Mutating a minibinder against a Chloroflexota virulence factor domain-containing protein

Target sequence: MATIRIMYWKEIPVQIQILDGPNSKSIQLDSRFQEGVDAIAMFDGSAGTDAYIDSWHWGKEQNITTNAETESKNLADQYNKNFPNDFVKRIRDLHRSGTRKPSPGAVDHWLN

Starting binder sequence: FSKYARTPGQAISFYAMLFLSGDITAKQASDLIDAVKNSDEFKNQSEESRNRVLRGAEALERKL

Predicted starting complex, target first:
């Protein structure tokens, strides 16, 4: 049985990984996600601290119900296409208002 | 460094992610950290920026 998980820096997704027994395959999301990590890390003071390295976390593992390669590619396409282009601005706004939740999956509802 | 990391600090964070995900080994991460520290991009940064990169590198090295 295969599972899928997302690597986040705080709430920002950057990589999808498929786990199938001893095998794993990783799909990097578009570079704009890593660029967003860097921008937010400079903004929130994480850059140059242990938090920059220590804030990488896996999200929830999900069971794959069909073809793992197809489902993972579709998920990556969904993030690449539908995750807001202005997500860095949105995170900054949430941070300034005190409502930011810097944890895996906290902003995945933005895909809708 | 790559399309996912254009500065030395970004590179250290990206390599941390790759190591934690199992995509690279501890040896590979160590070699990549050394390459960052020896790069012209790192050497040409301000003292403040270099110190941020070194603190990140040290944090990653503690995990290896």
């Amino acid at each position: 049985m295969a599972t899928i998980r997302i690597m986040y820096w705080k709430e920002i997704p950057v990589q999808i990984q498929i786990l199938d027994g001893p095998n794993s395959k990783s799909i990097q999301l578009d570079s704009r996600f890593q660029e967003g990590v860097d921008a937010i890390a400079m903004f929130d003071g994480s850059a140059g601290t242990d938090a920059y390295i220590d804030s990488w976390h896996w999200g929830k593992e999900q069971n794959i119900t069909t073809n793992a390669e197809t489902e993972s590619k579709n998920l990556a396409d969904q993030y690449n296409k539908n995750f807001p282009n202005d997500f860095v601005k949105r995170i900054r706004d949430l941070h300034r208002s005190g409502t930011r939740k810097p944890s895996p999956g906290a902003v995945d509802h933005w895909l809708n | 460094f790559s399309k996912y990391a254009r500065t030395p600090g970004q590179a250290i964070s990206f390599y941390a992610m790759l190591f934690l995900s199992g995509d690279i080994t501890a040896k590979q991460a160590s070699d990549l950290i050394d390459a960052v520290k020896n790069s012209d991009e790192f050497k040409n940064q301000s003292e403040e920026s270099r110190n941020r990169v070194l603190r990140g590198a040290e944090a990653l090295e503690r995990k290896l």

All structures and mutation effects described here come from computational prediction, not from measurement.

1. Problem: In the starting binder, the initial baseline, S21 rests on target W58 and makes a backbone hydrogen bond to Q17, while A59 sits against target D50 and I53. What do S21I and A59G do together? Solution: Predicted binding is much weaker, so both are dropped. I21 keeps the serine's contacts and adds target M7, but G59 only grazes its partners, and binder D23 loses its hydrogen bond to target Q15. Crowding at 21 or a helix loosened by glycine could be responsible.

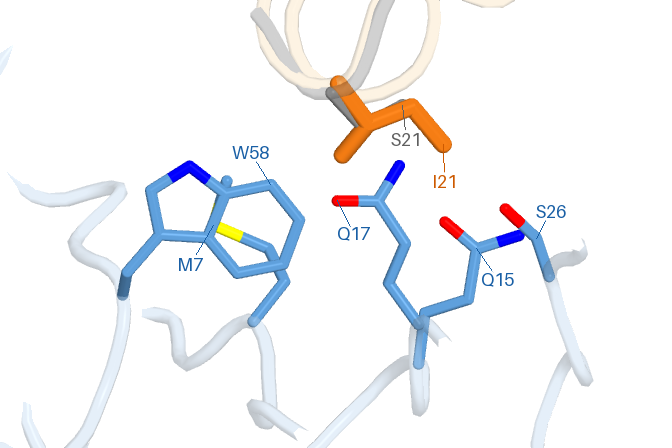
S21I near target M7, Q15, Q17 and W58, with the old side chain gray, the new one orange and target residues blue. Throughout, dashed lines are the polar contacts of just the one model drawn; the text goes by what most predictions agree on, which may be fewer bonds.

2. Problem: Binder Q10, in the first helix, hydrogen-bonds to target D38. How does Q10R fare? Solution: It is predicted to be tolerated, with no gain, and the baseline stands. Arginine lies against D38 without the hydrogen bond, which suggests that bond is dispensable.

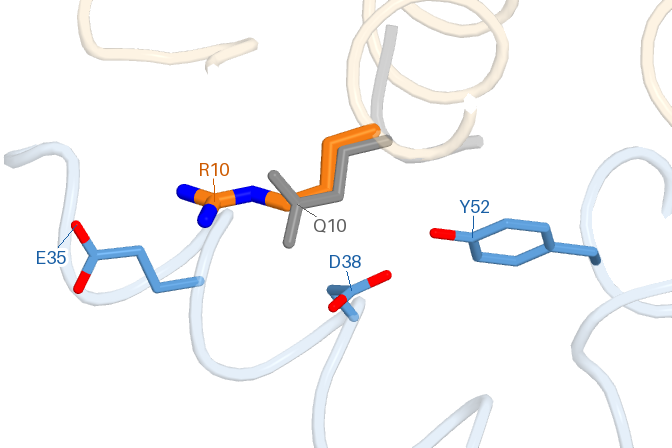
Q10R near target E35, D38 and Y52.

3. Problem: Binder R6 has no steady target contact, while K63, in the fourth helix, touches target I53 and forms a salt bridge with D54. What follows from R6K with K63L? Solution: The modelled interface deteriorates, and neither is kept. K6 stays off the target and L63 only brushes I53. Losing the charge pair with D54 is the likelier cause.

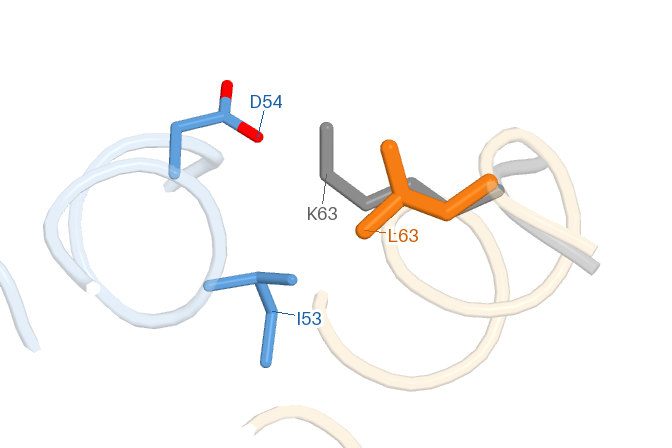
K63L near target I53 and D54.

4. Problem: Binder Q10 bonds to target D38, and M17, in the first helix, nestles among target M7, V14, Q15 and W56. What happens with Q10H and M17W? Solution: The pair is predicted to be severely damaging and is discarded. The binder has no reliable modelled placement, so contacts offer no explanation. Tryptophan may be too bulky for the methionine's site.

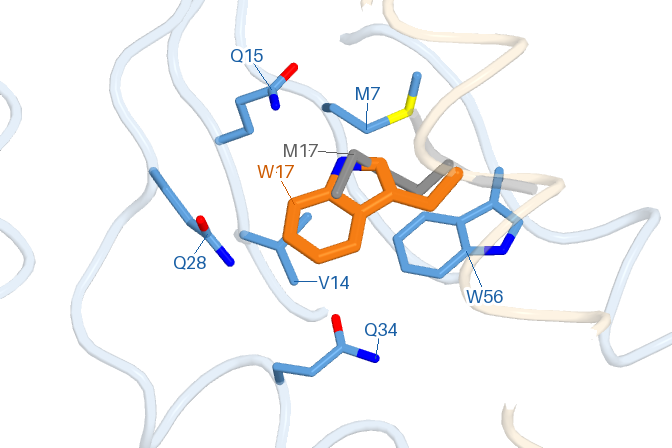
M17W near target M7, V14, Q15 and W56.

5. Problem: Binder M17 occupies that same site, and R52, in the fourth helix, lies along target M42, A47 and G48. How do M17F and R52K compare with the baseline? Solution: This design is predicted to bind worse and is set aside. F17 adds target Q28, but K52 touches only G48, and hydrogen bonds to target D38 and S26 disappear. The rigid ring may shift the helix, though the lysine could also be responsible.

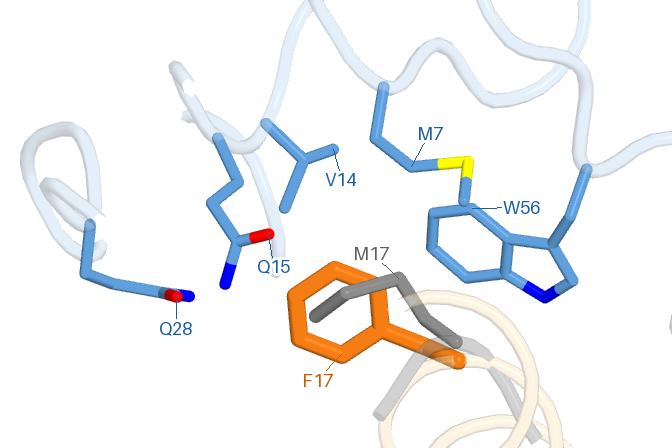
M17F near target M7, V14, Q28 and W56.

6. Problem: Binder S13, in the first helix, touches target Y52, and binder R52 covers target M42, A47 and G48. What is the effect of S13W with R52A? Solution: The modelled interface deteriorates sharply, leaving the baseline in place. W13 reaches target W9, Q34, V37, Y52 and W56, while A52 scarcely meets G48. The large ring may wedge the proteins apart, or alanine may leave too much surface uncovered.

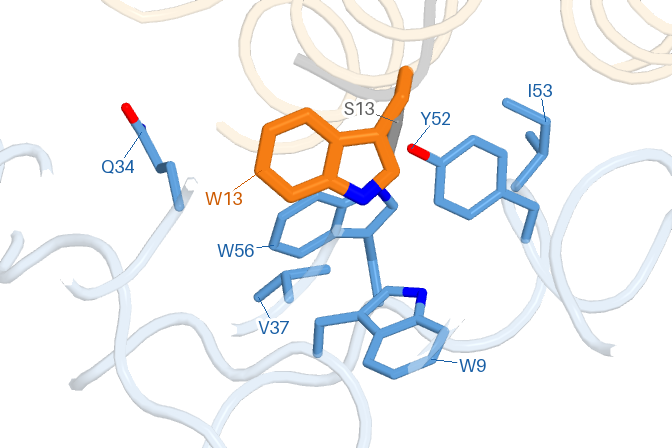
S13W near target W9, Q34, V37, Y52 and W56.

7. Problem: From a binder loop, D23 hydrogen-bonds to Q15 and S26 on the target's strands. What does D23Y do? Solution: Predicted binding is far weaker, and aspartate stays. Tyrosine leans on S26 but makes neither bond, although binder S21 gains one to Q15. This polar patch appears to need the compact carboxylate as a hydrogen-bond acceptor.

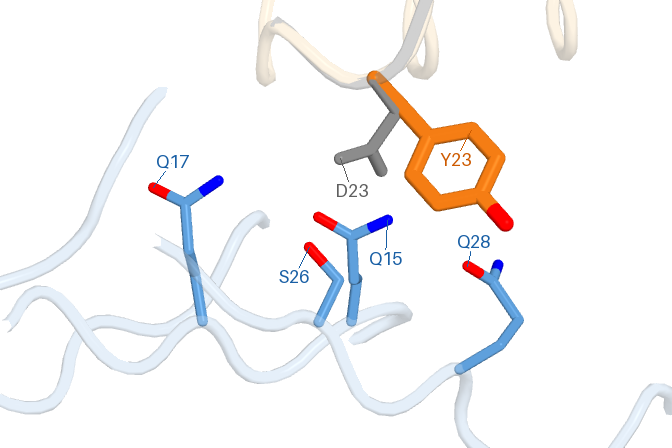
D23Y near target Q15, Q17 and S26.

8. Problem: Binder T7 makes no lasting target contact, and R52 lies over target M42, A47 and G48. What comes of T7I with R52I? Solution: The pair is predicted to be advantageous and becomes the baseline. I7 remains off the target, I52 contacts target M42, A47 and Y52, and binder R55 gains a salt bridge to target D50. Isoleucine plausibly suits this largely nonpolar patch, but neither mutation is tested alone.

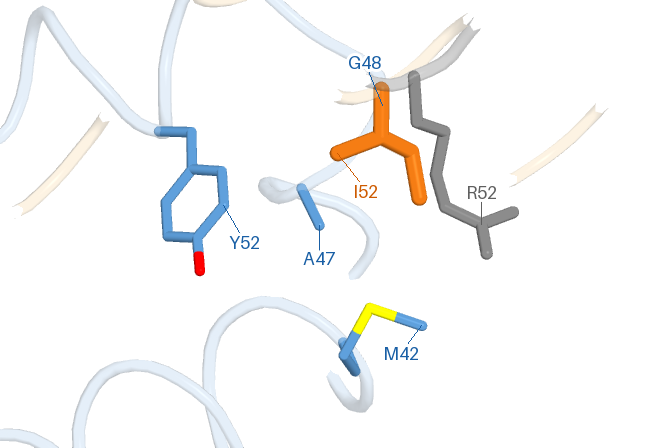
R52I near target M42, A47, G48 and Y52.

9. Problem: Binder G56, in the fourth helix, hardly reaches target I53. What does G56L change? Solution: The modelled interface improves, and this design is the new baseline. Leucine settles against target Y52 and I53, although binder Y4 and I52 lose some contacts. It probably fills a hydrophobic gap and may also steady the helix.

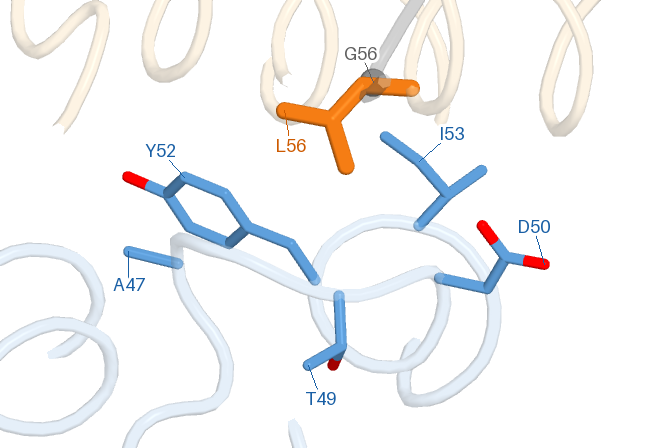
G56L near target T49, Y52 and I53.

10. Problem: Binder F1, at the N-terminus, has no steady partner, and F14, in the first helix, rests on target Q34. How do F1M and F14R fare? Solution: Predicted binding is about the same, so neither is adopted. Neither new side chain holds onto the target, suggesting that the ring's contact with Q34 contributes little.

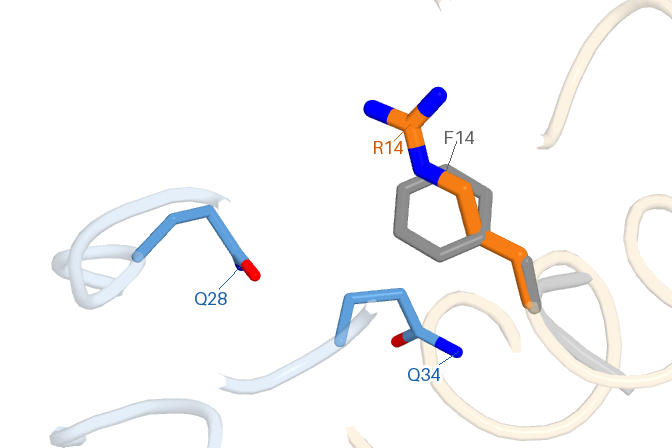
F14R near target Q28 and Q34.

11. Problem: Binder G9, in the first helix, just grazes target Y52. What is the result of G9S? Solution: The mutation is predicted to be tolerated, and the baseline is unchanged. Serine also barely meets Y52, so it seems to add little useful surface.

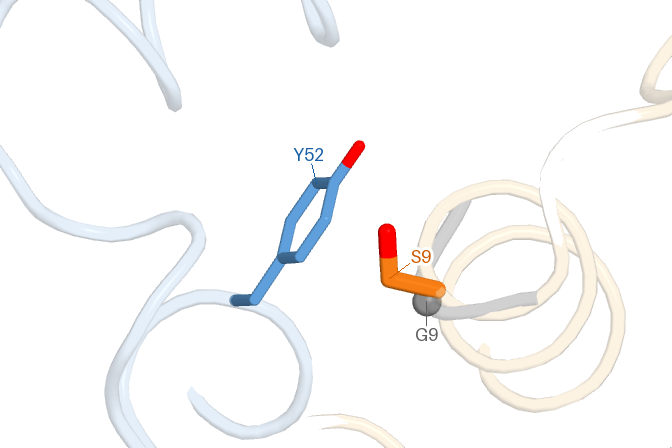
G9S near target Y52.

12. Problem: Neither binder F1 nor P8, in the first helix, has a steady target contact. What happens when F1M is paired with P8I? Solution: This design is predicted to bind better and takes over as the baseline. M1 now touches target A47, binder S21 bonds to target Q15, and binder R55 lies against target T49 and D50. I8 stays off the target, but replacing proline may reshape the helix. F1M brings no gain in design 10, hinting at a role for P8I without isolating it.

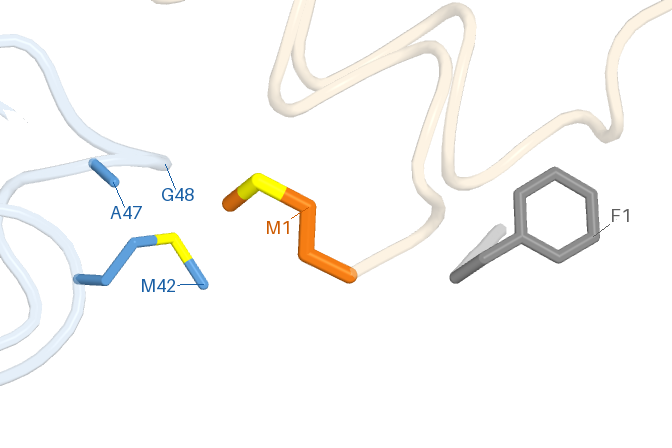
F1M near target M42, A47 and G48, with the old binder laid onto the new pose.

13. Problem: Binder L60, in the fourth helix, only brushes target I53. What does L60R do? Solution: It is predicted to be strongly damaging and is not kept. Arginine has the same faint contact, which explains little, but binder L56 loses target Y52 and binder S21 loses its bond to target Q15. The leucine may support the binder's own hydrophobic core, where a charge would be disruptive.

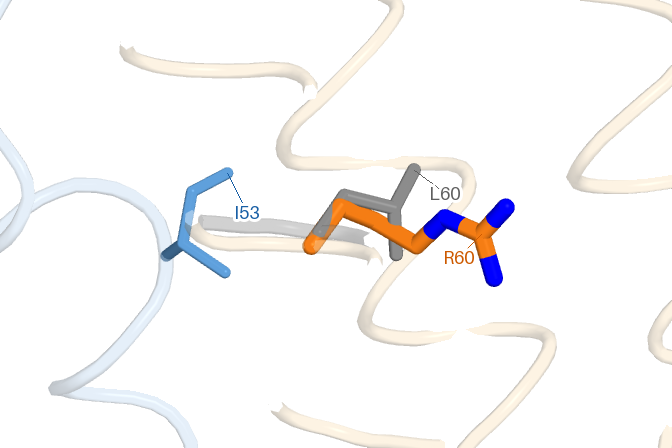
L60R near target I53.

14. Problem: Binder F14 rests on target Q34, and R62, in the fourth helix, forms a salt bridge with target D50. What follows from F14L with R62E? Solution: The modelled interface holds about level, and the baseline remains. L14 barely reaches Q34, and E62 has no steady partner. Even with the charge reversed, this salt bridge seems expendable, perhaps because binder R55 also pairs with D50.

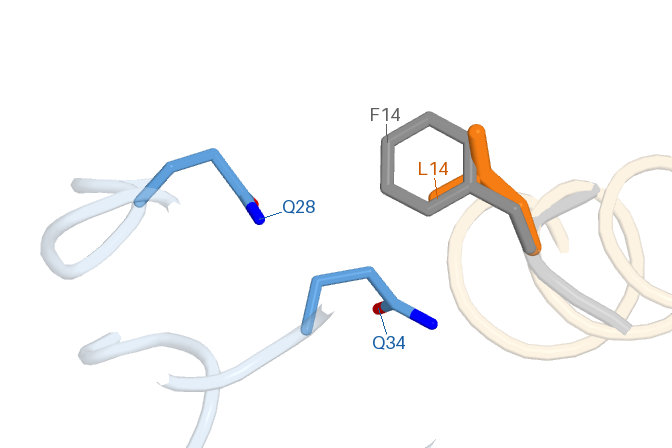
F14L near target Q28 and Q34.

15. Problem: Binder Q28, in the second helix, is off the interface, and I52 now only skims target G48. How do Q28E and I52T fare? Solution: The pair is predicted to be tolerated but is not carried forward. E28 makes no steady contact, and T52 sits on G48. Binder R55 trades its contacts with target T49 and D50 for a hydrogen bond to the G48 backbone, possibly an even exchange.

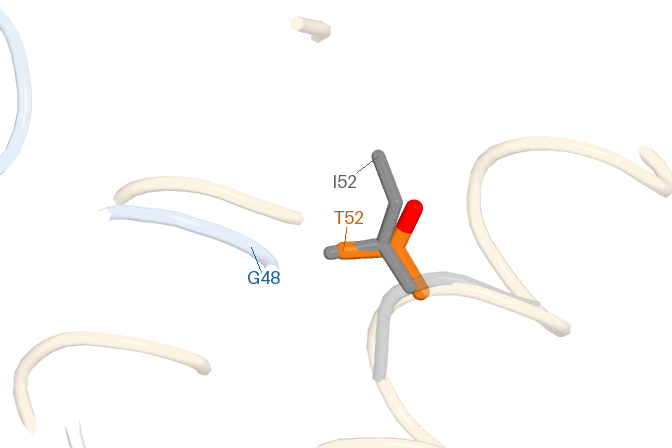
I52T near target G48.

16. Problem: In the baseline, binder S13 hydrogen-bonds to the backbone of target Y52 and to target W56. What does S13N change? Solution: Predicted binding hardly moves, so serine stays. Asparagine loses the bond to Y52, keeps those to W56, and touches Y52, I53 and W56. A slightly larger polar side chain apparently fits.

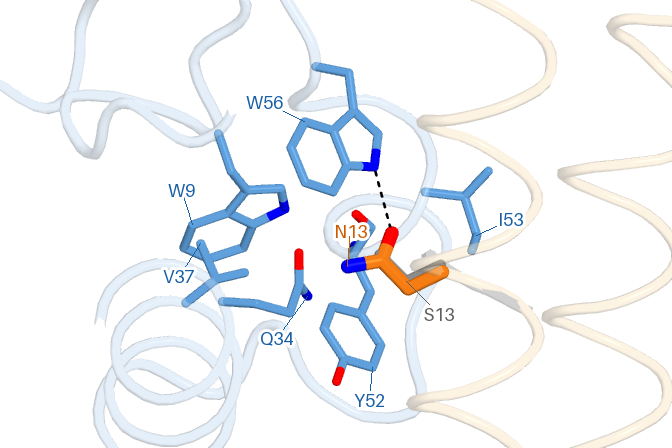
S13N near target Y52, I53 and W56.

17. Problem: Binder F14 still lies on target Q34. What does F14R do by itself on this baseline? Solution: It is predicted to be neutral and is not adopted. Arginine keeps the Q34 contact and forms a salt bridge with target D38, but binder M17 loses target M7 and binder S21 loses its bond to target Q15. These changes may cancel out.

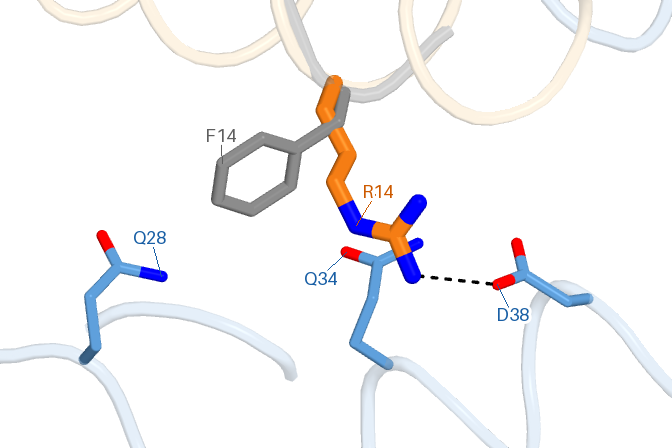
F14R near target Q28, Q34 and D38.

18. Problem: Binder Q10 touches target D38, and M17 sits among target M7, V14 and W56. What is the effect of Q10R with M17W? Solution: This design is predicted to bind worse, and both mutations are dropped. R10 forms a salt bridge with D38, and W17 adds target Q15, Q28 and Q34. However, binder S21 and D23 lose their bonds to Q15, and S21 leaves target W58. Since Q10R is tolerated in design 2, the likelier cause is tryptophan displacing these neighbors.

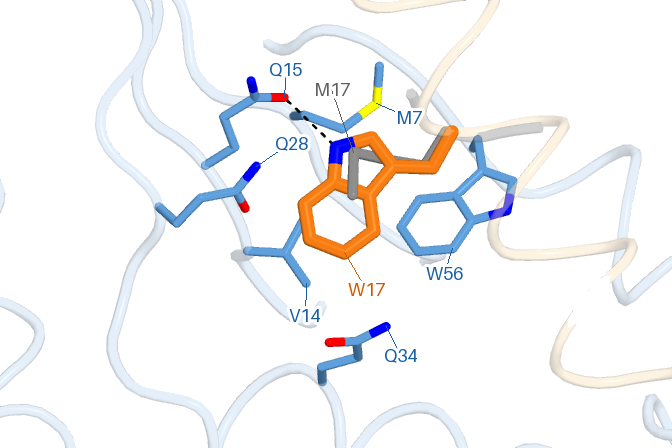
M17W near target M7, V14, Q15, Q28, Q34 and W56.

19. Problem: Binder S13 hydrogen-bonds to target Y52 and W56. What happens with S13A? Solution: The mutation is predicted to be tolerated, and the baseline stands. Alanine keeps the Y52 contact and the backbone bond to W56, so a modest size seems to matter more than the hydroxyl.

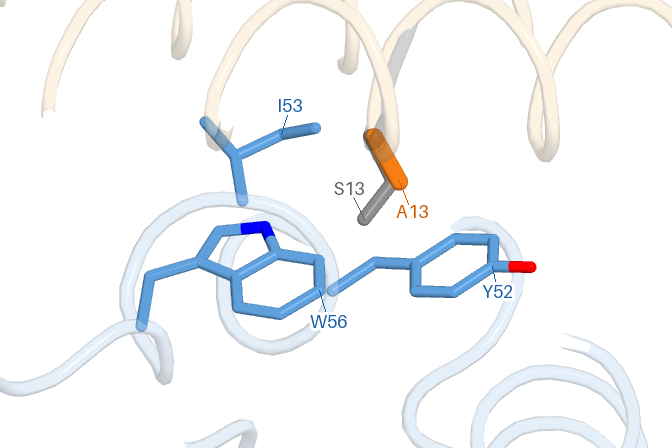
S13A near target Y52, I53 and W56.

The best design overall is design 12, which carries F1M, T7I, P8I, R52I and G56L and is predicted to bind far better than the starting binder.

Final binder sequence: MSKYARIIGQAISFYAMLFLSGDITAKQASDLIDAVKNSDEFKNQSEESRNIVLRLAEALERKL

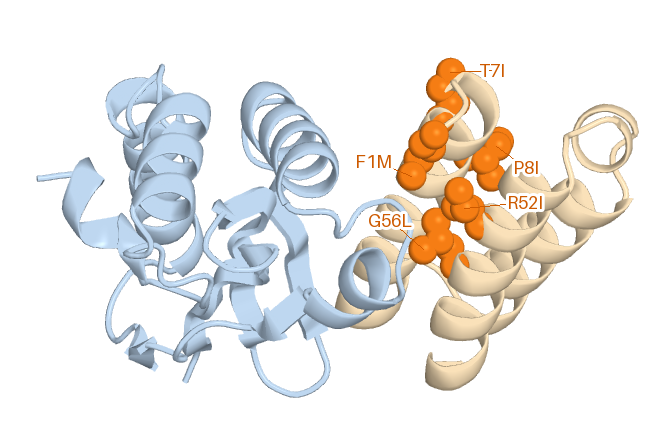
The final complex, with the target pale blue, the binder pale orange and side chains that differ from the start as orange spheres.

Against this target, the predictions favor a binder that holds two regions. On the strand side, they favor flexible methionine at binder position 17 against target M7, V14 and W56, serine at 21 beside target Q17 and W58, and aspartate at 23 bonding to target Q15 and S26. Binder position 13 suits serine, alanine or asparagine. Around target Y52, I53 and D54, they favor leucine at binder position 56, with alanine retained at 59, leucine at 60 and a positive charge at 63. The isoleucines at 7, 8 and 52 and methionine at 1 are supported only in pairs, while binder positions 10, 14 and 62 accept some substitutions without gain.

The predictions argue most clearly against tyrosine at 23 and arginine at 60. Aromatic rings at 13 or 17, isoleucine at 21, glycine at 59 and leucine at 63 also look risky, though each appears only alongside another mutation. Extra contacts from a bulky side chain do not by themselves make predicted binding stronger.